# Side-chain changes at the interface of a minibinder with RuvC

The binder covered a mostly helical surface of RuvC, the bacterial crossover junction endodeoxyribonuclease. This surface combined nonpolar side chains, a loop bearing a phenylalanine, accessible backbone groups and several lysines. All structures and outcomes were computed, and none was tested by experiment.

Target sequence: MKVLGVDPSCRSTGYGIVEQGEGGKLRALEFGAIPVSRKHSLAQTLSIVHSRITSLISEFLPDVVSMEAVFYAQNVRSAFKLGAVRGVVMLAAESSGVPVVEHSATEIKLAVTGFGRASKESVQKMVKIALALSETPHPDDASDALAAAICHLNTEKLRAQVKASYEAQSAGRG

Starting binder sequence: DSDERRRRLMRKLKKNMRALFFAQKQAEILEENSSDEDDEEDKELLRELKRRAREKAEKIRRLARQLAEMQ

Folding the sequences together gives this model.
């Protein structure tokens, strides 16, 4: 399974592609942030993000796009801009035939660190460890995007283990 | 209402089983991938994850007993 994690923000959009290989080990195929100039209009920013996400999907062929669920931004202006960027990411995924899933901040923290109230530093450390990286991913947006991807992969592994356990019990009974 | 209490206990049971799974999985990853340079901090984190797994396992057992006692 291959997941494209995306962490949109008003100034940059982090991305990270994580693949679950043989033996269930996770590896990062690529990660980074979509560079956007402070001189860009919102419309120019949305165009850049759309193009880059579409290119990432075309190149890596992820099975799903995973994002953090955001209920409310700190202020109205930030809320509109963030919503627009998130909408463009979802549009790029849907137009490419790739489903979008969202996970809450608590779900991501729990699935990545084992603690639903983990610090940002703890999440970043566990991202580095889980992907066997030599250093913490840069920038922070990339680390957060990788965390969203890991969250989905670990959640799907839980779902698969629960399904397998149920089927083994049913088969054992006859 | 016993149906509502049963649903509430089932939701708590599922929540704690999920937490147990992730604590155990992260403990496994930490044991497999930790570096020598972070050894003491990683050992403390590993102990914390194992403690959390034991706490969740105990809570799961208590919730399962409560559900069994409802009939």
């Amino acid at each position: 399974m291959k997941v494209l994690g995306v962490d949109p923000s008003c100034r940059s959009t982090g991305y990270g592609i994580v693949e679950q290989g043989e033996g269930g080990k996770l590896r990062a195929l690529e990660f980074g942030a979509i560079p956007v100039s402070r001189k860009h209009s919102l419309a120019q920013t949305l165009s850049i993000v759309h193009s880059r996400i579409t290119s990432l999907i075309s190149e890596f062929l992820p099975d799903v796009v995973s994002m953090e669920a955001v209920f409310y931004a700190q202020n109205v202006r930030s809320a509109f801009k963030l919503g627009a960027v998130r909408g463009v990411v979802m549009l790029a995924a849907e137009s490419s035939g790739v489903p979008v899933v969202e996970h809450s901040a608590t779900e991501i923290k729990l699935a990545v660190t084992g603690f639903g109230r983990a610090s940002k530093e703890s999440v970043q450390k566990m991202v580095k460890i889980a992907l066997a990286l030599s250093e913490t991913p840069h920038p922070d947006d990339a680390s957060d995007a990788l965390a969203a991807a890991i969250c989905h992969l670990n959640t799907e592994k839980l779902r698969a283990q629960v399904k397998a356990s149920y089927e083994a019990q049913s088969a054992g009974r006859g | 209402d016993s149906d509502e209490r049963r649903r509430r206990l089932m939701r708590k049971l599922k929540k704690n089983m999920r937490a147990l799974f992730f604590a155990q999985k992260q403990a496994e990853i930490l044991e497999e991938n930790s570096s020598d340079e972070d050894d003491e901090e990683d050992k403390e984190l590993l102990r914390e994850l194992k403690r959390r797994a034991r706490e969740k396992a105990e809570k799961i057992r208590r919730l399962a007993r409560q559900l069994a006692e409802m009939q």

The 71-residue binder met the target with two helices. Helix 1 ran from target L158 past A111 to I129, while helix 2 faced target K125 and F115. Each variant was made from, and compared with, the best design so far, called the parent. All mutations were in the binder, and residues numbered above 100 belong to the target.

## The two helices and the target loop

The first variant changed L to V at position 30 in helix 1 and R to H at position 52 in helix 2, and predicted affinity increased. The shorter V30 lay against target M126, whereas L30 had touched I129. H52 kept the arginine's contact with target F115 but lacked its hydrogen bond to the G114 backbone in this model. Either side chain may have fitted better, and both were carried forward.

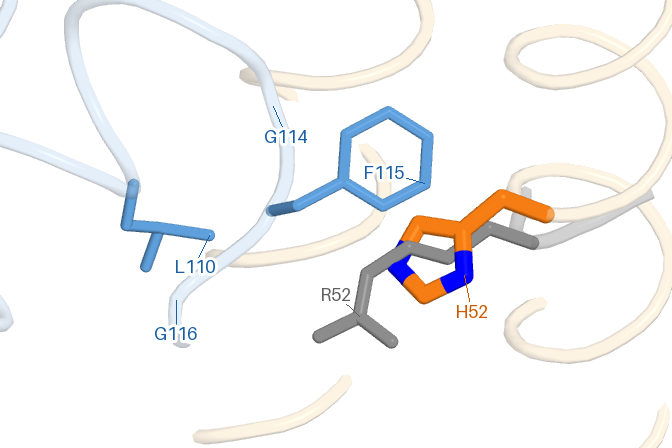
R to H at position 52, with the old side chain gray, the new one orange and target L110, G114, F115 and G116 blue. Throughout, dashed lines are the polar contacts of just the one model drawn; the description keeps to bonds found in a majority of the models.

Changing F to N at position 21 and D to V at position 42 decreased predicted affinity sharply. In the parent, F21 rested on target L158 and Q161, and D42 formed a salt bridge with K125. The variant could not be placed reliably, but removing both a broad nonpolar ring and a complementary charge plausibly explained the loss.

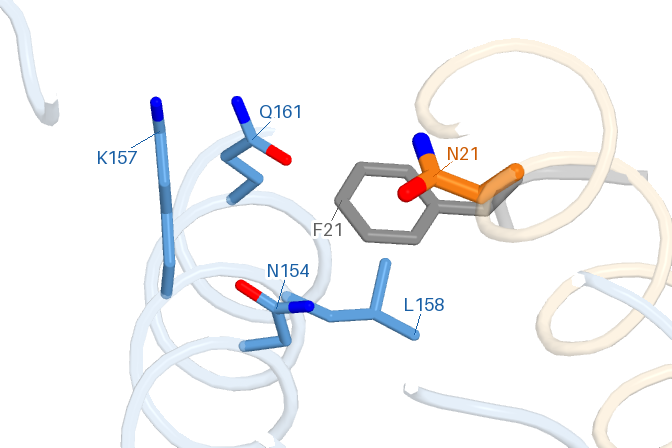
F to N at position 21, beside target N154, K157, L158 and Q161.

With A to T at position 23 and E to D at position 32, predicted affinity was essentially unchanged. T23 formed a hydrogen bond to the backbone of target G114, which alanine had only grazed, and neither acid at position 32 held a contact. Other interactions appeared, including a salt bridge from binder R18 to target E107. These additions brought no evident benefit, and the parent was retained.

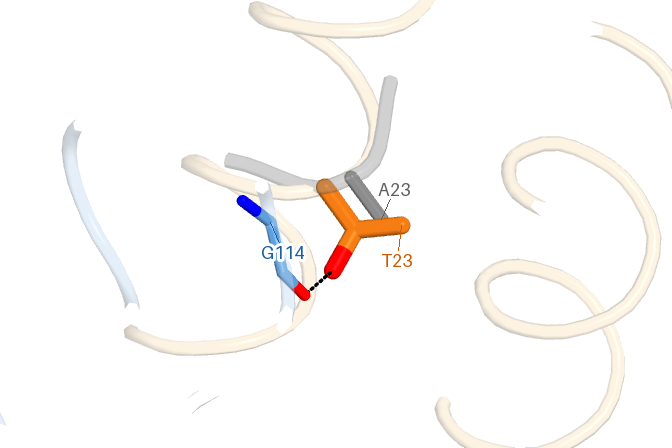
A to T at position 23, next to target G114.

Mutating F to Y at position 22 and H to K at position 52 decreased predicted affinity. F22 had nestled among target L110, A111, N154 and L158, and H52 had lain against F115. The variant's position was uncertain. An added hydroxyl may have suited the largely nonpolar site poorly, or lysine may have been a poorer partner for the target's ring.

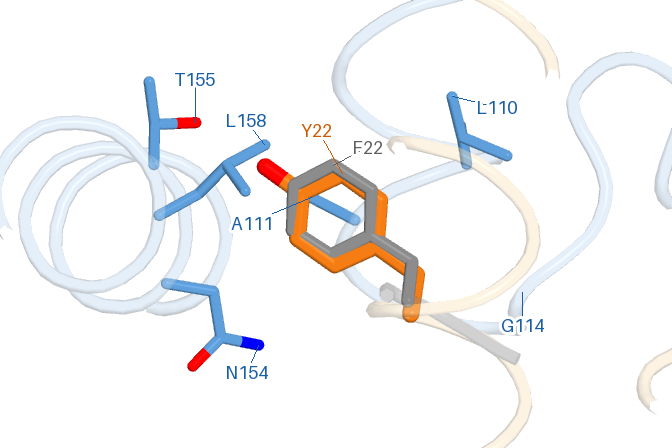
F to Y at position 22, among target L110, A111, N154 and L158.

The variant with N to V at position 33 and E to D at position 41 showed a decrease in predicted affinity. V33 still touched target I129 but had no amide to hydrogen-bond with its backbone. D41, one methylene shorter than glutamate, scarcely reached its former salt-bridge partner, target K125. Either lost polar interaction could have been responsible.

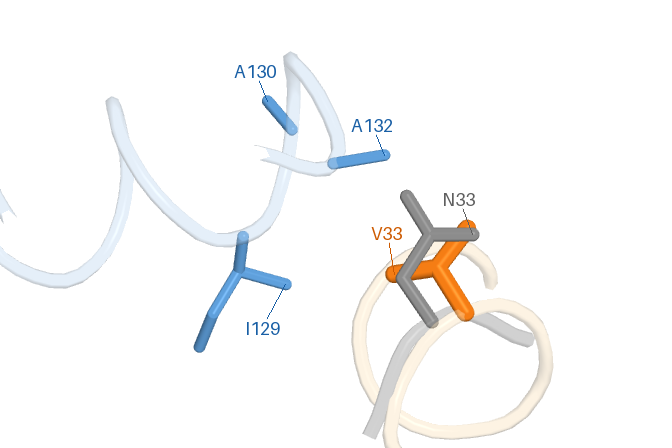
N to V at position 33, near target I129, A130 and A132.

F to G at position 22, combined with E to M at position 48, caused a large decrease in predicted affinity. No dependable binding arrangement emerged. Glycine removed the ring that had bridged target L110 and L158, and it also tends to destabilize helices. A contribution from replacing E48, which had rested on target F115, could not be excluded.

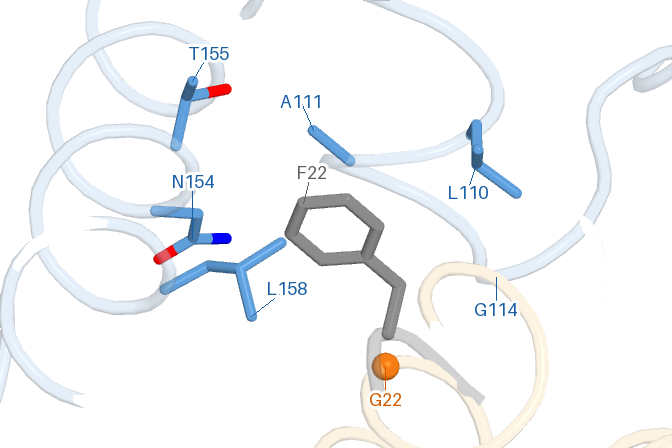
F to G at position 22, overlaid on the parent's pose, with target L110, A111, N154 and L158.

## The binder loop and helix 2

After D to A at position 38 and E to S at position 48, predicted affinity stayed about level. The binder's loop lost its salt bridge from D38 to target K128, and S48 only brushed F115. Both original contacts therefore seemed dispensable, although the mutations were not kept.

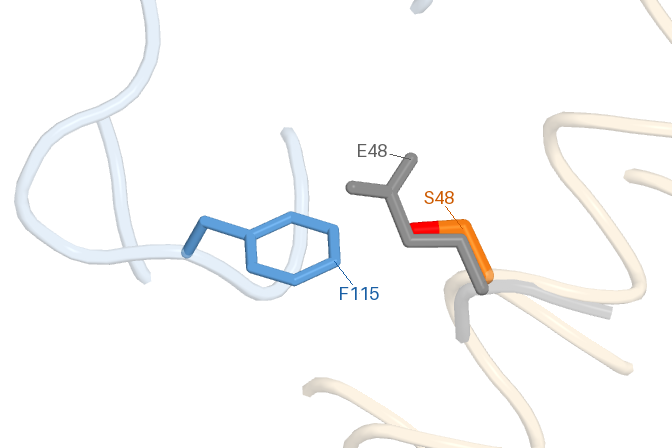
E to S at position 48, beside target F115.

Changing E to Y at position 48 and L to K at position 49 decreased predicted affinity. Both parent residues had leaned on target F115, and the variant's contacts could not be established. Lysine would have brought a charge to a site that held a nonpolar side chain, a possible cost, though the bulky tyrosine may also have interfered.

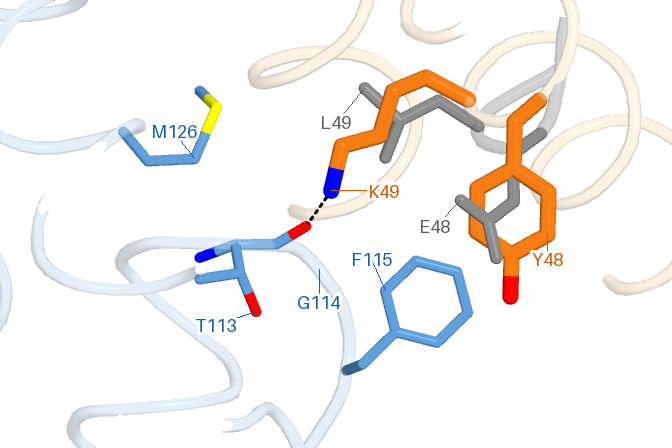
L to K at position 49 and E to Y at position 48, with target T113, G114, F115 and M126.

When D to V at position 38 was paired with L to Q at position 45, predicted affinity decreased. The model gave no trustworthy placement. L45 had sat lightly against target K125, M126 and I129. Because losing the D38 salt bridge had been tolerated earlier, a polar glutamine near these mostly greasy side chains was a plausible cause, but valine might also have strained the binder's loop.

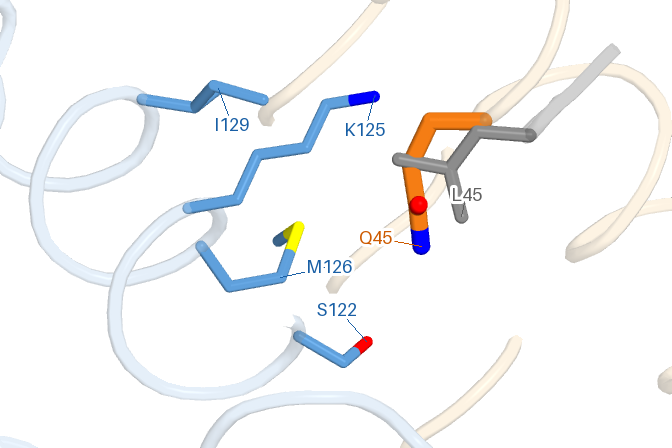
L to Q at position 45, near target S122, K125, M126 and I129.

## The middle of helix 1

F to L at position 22 and I to L at position 29 together decreased predicted affinity greatly. The binding geometry was left unresolved. Leucine could not reproduce the flat ring of F22, and it branches differently from I29, which had contacted target I129 and A130. Since both mutations preserved nonpolar character, shape probably mattered at one or both sites.

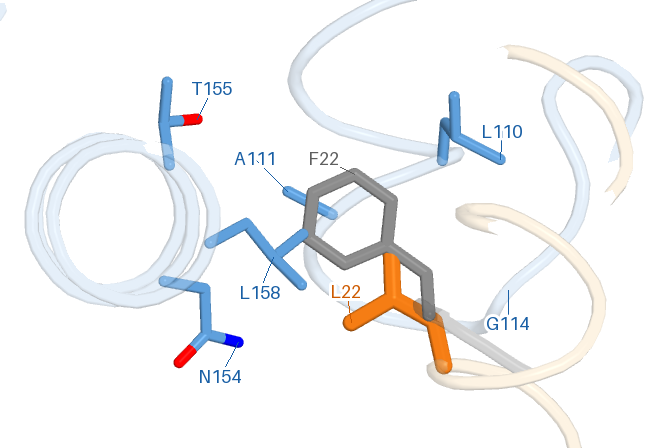
F to L at position 22, among target L110, A111, N154 and L158.

K to L at position 25 and E to D at position 32 together increased predicted affinity greatly. K25 had made only glancing contact with target K157, a like charge, whereas L25 settled against N154. D32 again had no stable contact. Relief of charge repulsion and added packing at position 25 were the likelier explanation, although that mutation was never tested alone. Both entered the new parent.

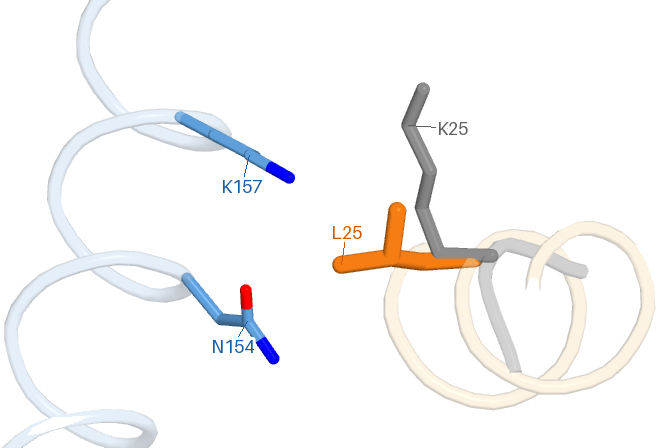
K to L at position 25, beside target N154 and K157.

## Around target F115 and L158

The next variant carried E to D at position 48 and H to F at position 52, and its predicted affinity decreased. In the current parent, H52 both touched target F115 and hydrogen-bonded to the G114 backbone. Phenylalanine kept the ring contact but could not make that bond, while D48 largely withdrew from F115. Serine at position 48 had withdrawn without apparent cost, which pointed tentatively to the lost hydrogen bond.

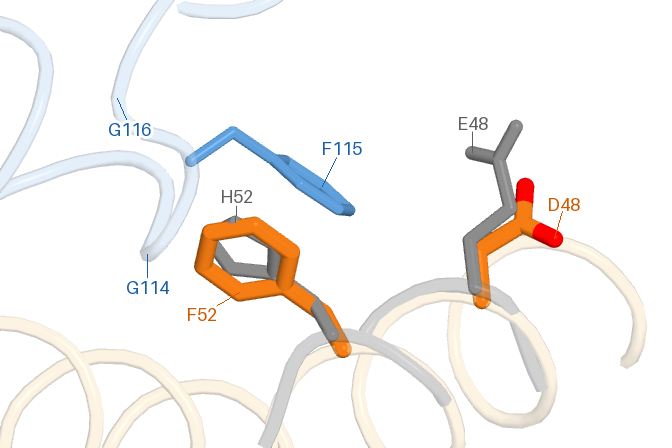
H to F at position 52 and E to D at position 48, with target G114, F115 and G116.

Mutating F to H at position 21 and L to F at position 49 produced a steep decrease in predicted affinity. F21 had covered target K157, L158 and Q161, and L49 had adjoined F115. With no reliable model of the new complex, the cause could have been the smaller, more polar histidine, the extra bulk at position 49, or both.

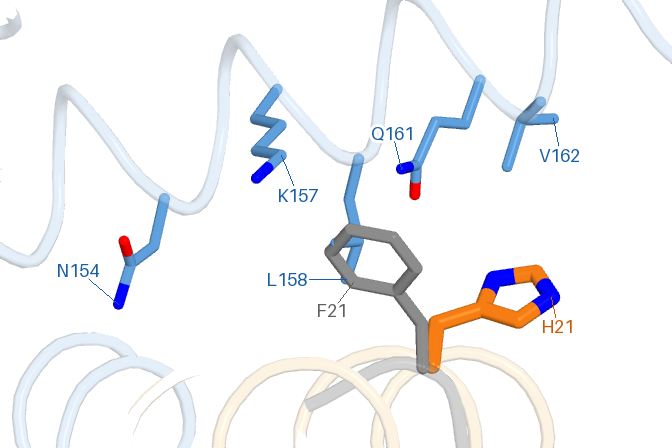
F to H at position 21, near target K157, L158 and Q161.

With R to I at position 18 and F to Y at position 21, predicted affinity decreased. I18 retained contact with target L158 but lost the salt bridge to E107 present in this parent. Y21 also kept L158 while giving up K157 and Q161, and binder F22 lost contact with target T155. This stretch of helix 1 appeared to engage less fully.

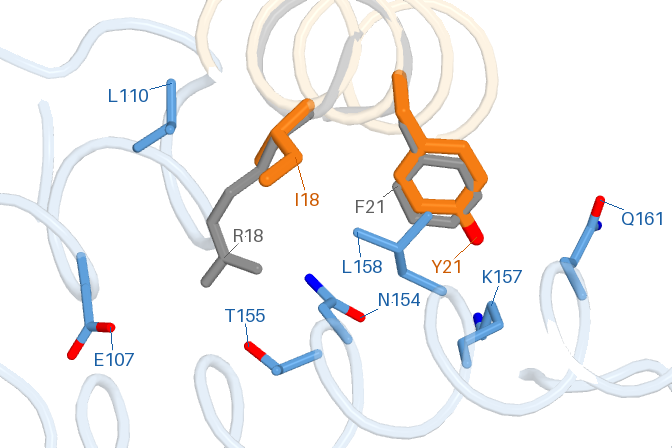
F to Y at position 21 and R to I at position 18, with target E107, K157, L158 and Q161.

Combining E to R at position 48 with L to F at position 49 decreased predicted affinity sharply. R48 hardly touched target F115, yet F49 reached T113 and M126 as well as F115. The contacts alone did not explain so large a loss. Both variants containing F49 fared very poorly, suggesting an awkward fit, but each carried a second mutation.

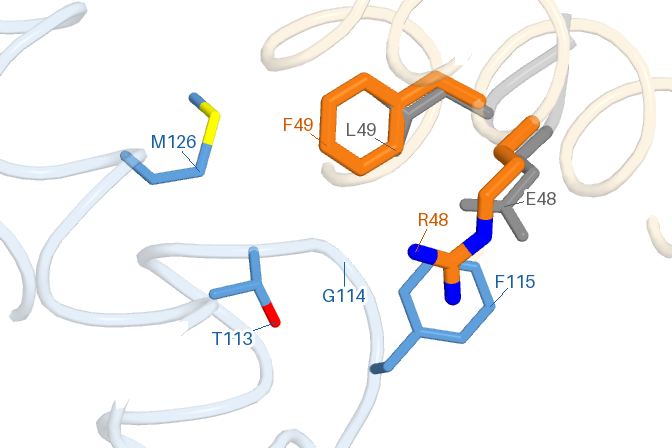
L to F at position 49 and E to R at position 48, with target T113, F115 and M126.

## The M126 patch and outlying positions

Changing Q to L at position 26 and K to A at position 59 increased predicted affinity. L26 gave up a hydrogen bond to the backbone of target A111 but stayed against V112, T113 and M126, a largely nonpolar patch that may have suited leucine better. Binder L45 gained packing against target M126, while I29 lost contact with I129 and L49 with F115. Position 59 made no lasting contact before or after, though alanine could have stabilized helix 2. Both mutations were carried forward.

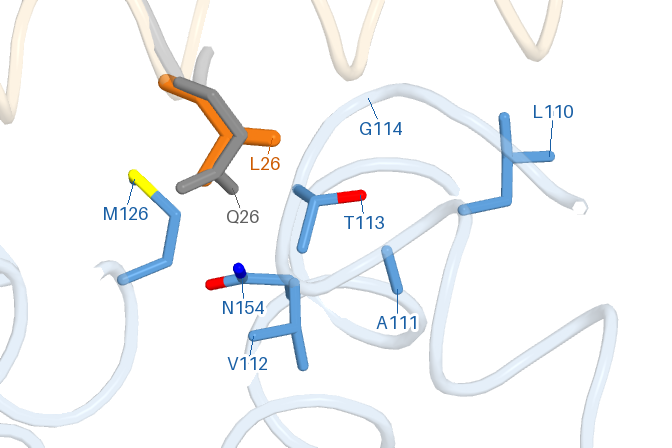
Q to L at position 26, among target A111, V112, T113 and M126.

D to S at position 1 and K to Q at position 12 left predicted affinity about the same. Neither site, at the N terminus or early in helix 1, engaged the target in either form, and the parent was kept.

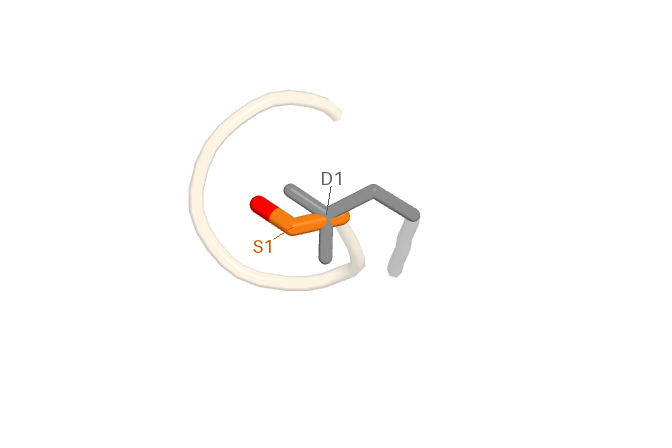
D to S at position 1, with no target residue close enough to be drawn.

## What the RuvC surface favored

The best design carried V30, H52, L25, D32, L26 and A59. Its interface was modelled with confidence, and its predicted affinity was far above that of the start.

Final binder sequence: DSDERRRRLMRKLKKNMRALFFAQLLAEIVEDNSSDEDDEEDKELLRELKRHAREKAEAIRRLARQLAEMQ

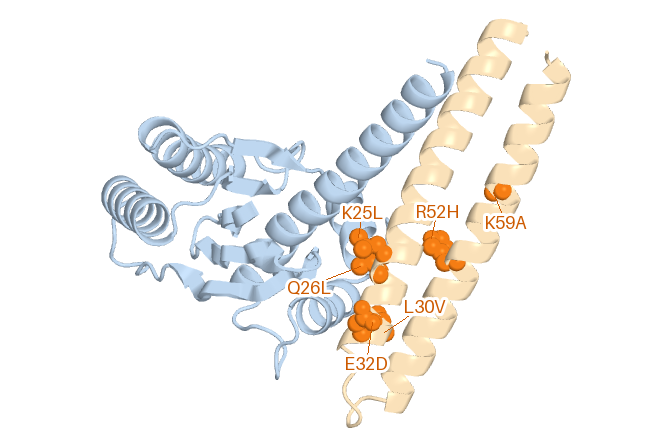
The final complex, with the target pale blue, the binder pale orange and side chains that differ from the start as orange spheres.

Because mutations came in pairs, preferences at single positions remained inferences. The predictions favored a nonpolar face on binder helix 1: phenylalanines at positions 21 and 22 around target L158, leucine rather than lysine at 25 beside N154 and K157, leucine at 26 on V112 and M126, and branched aliphatic residues at 29 and 30. In helix 2, they favored leucines at 45 and 49.

Around this core, they favored polar groups with the reach to meet specific partners: N33 and H52 for the target backbone at I129 and G114, E41 and D42 for K125, and possibly R18 near E107. Binder positions 1, 12, 23, 32, 38 and 48 tolerated at least one substitution. The predictions argued against replacing either phenylalanine, placing charge or extra bulk at position 49, and treating added contacts as a benefit in themselves.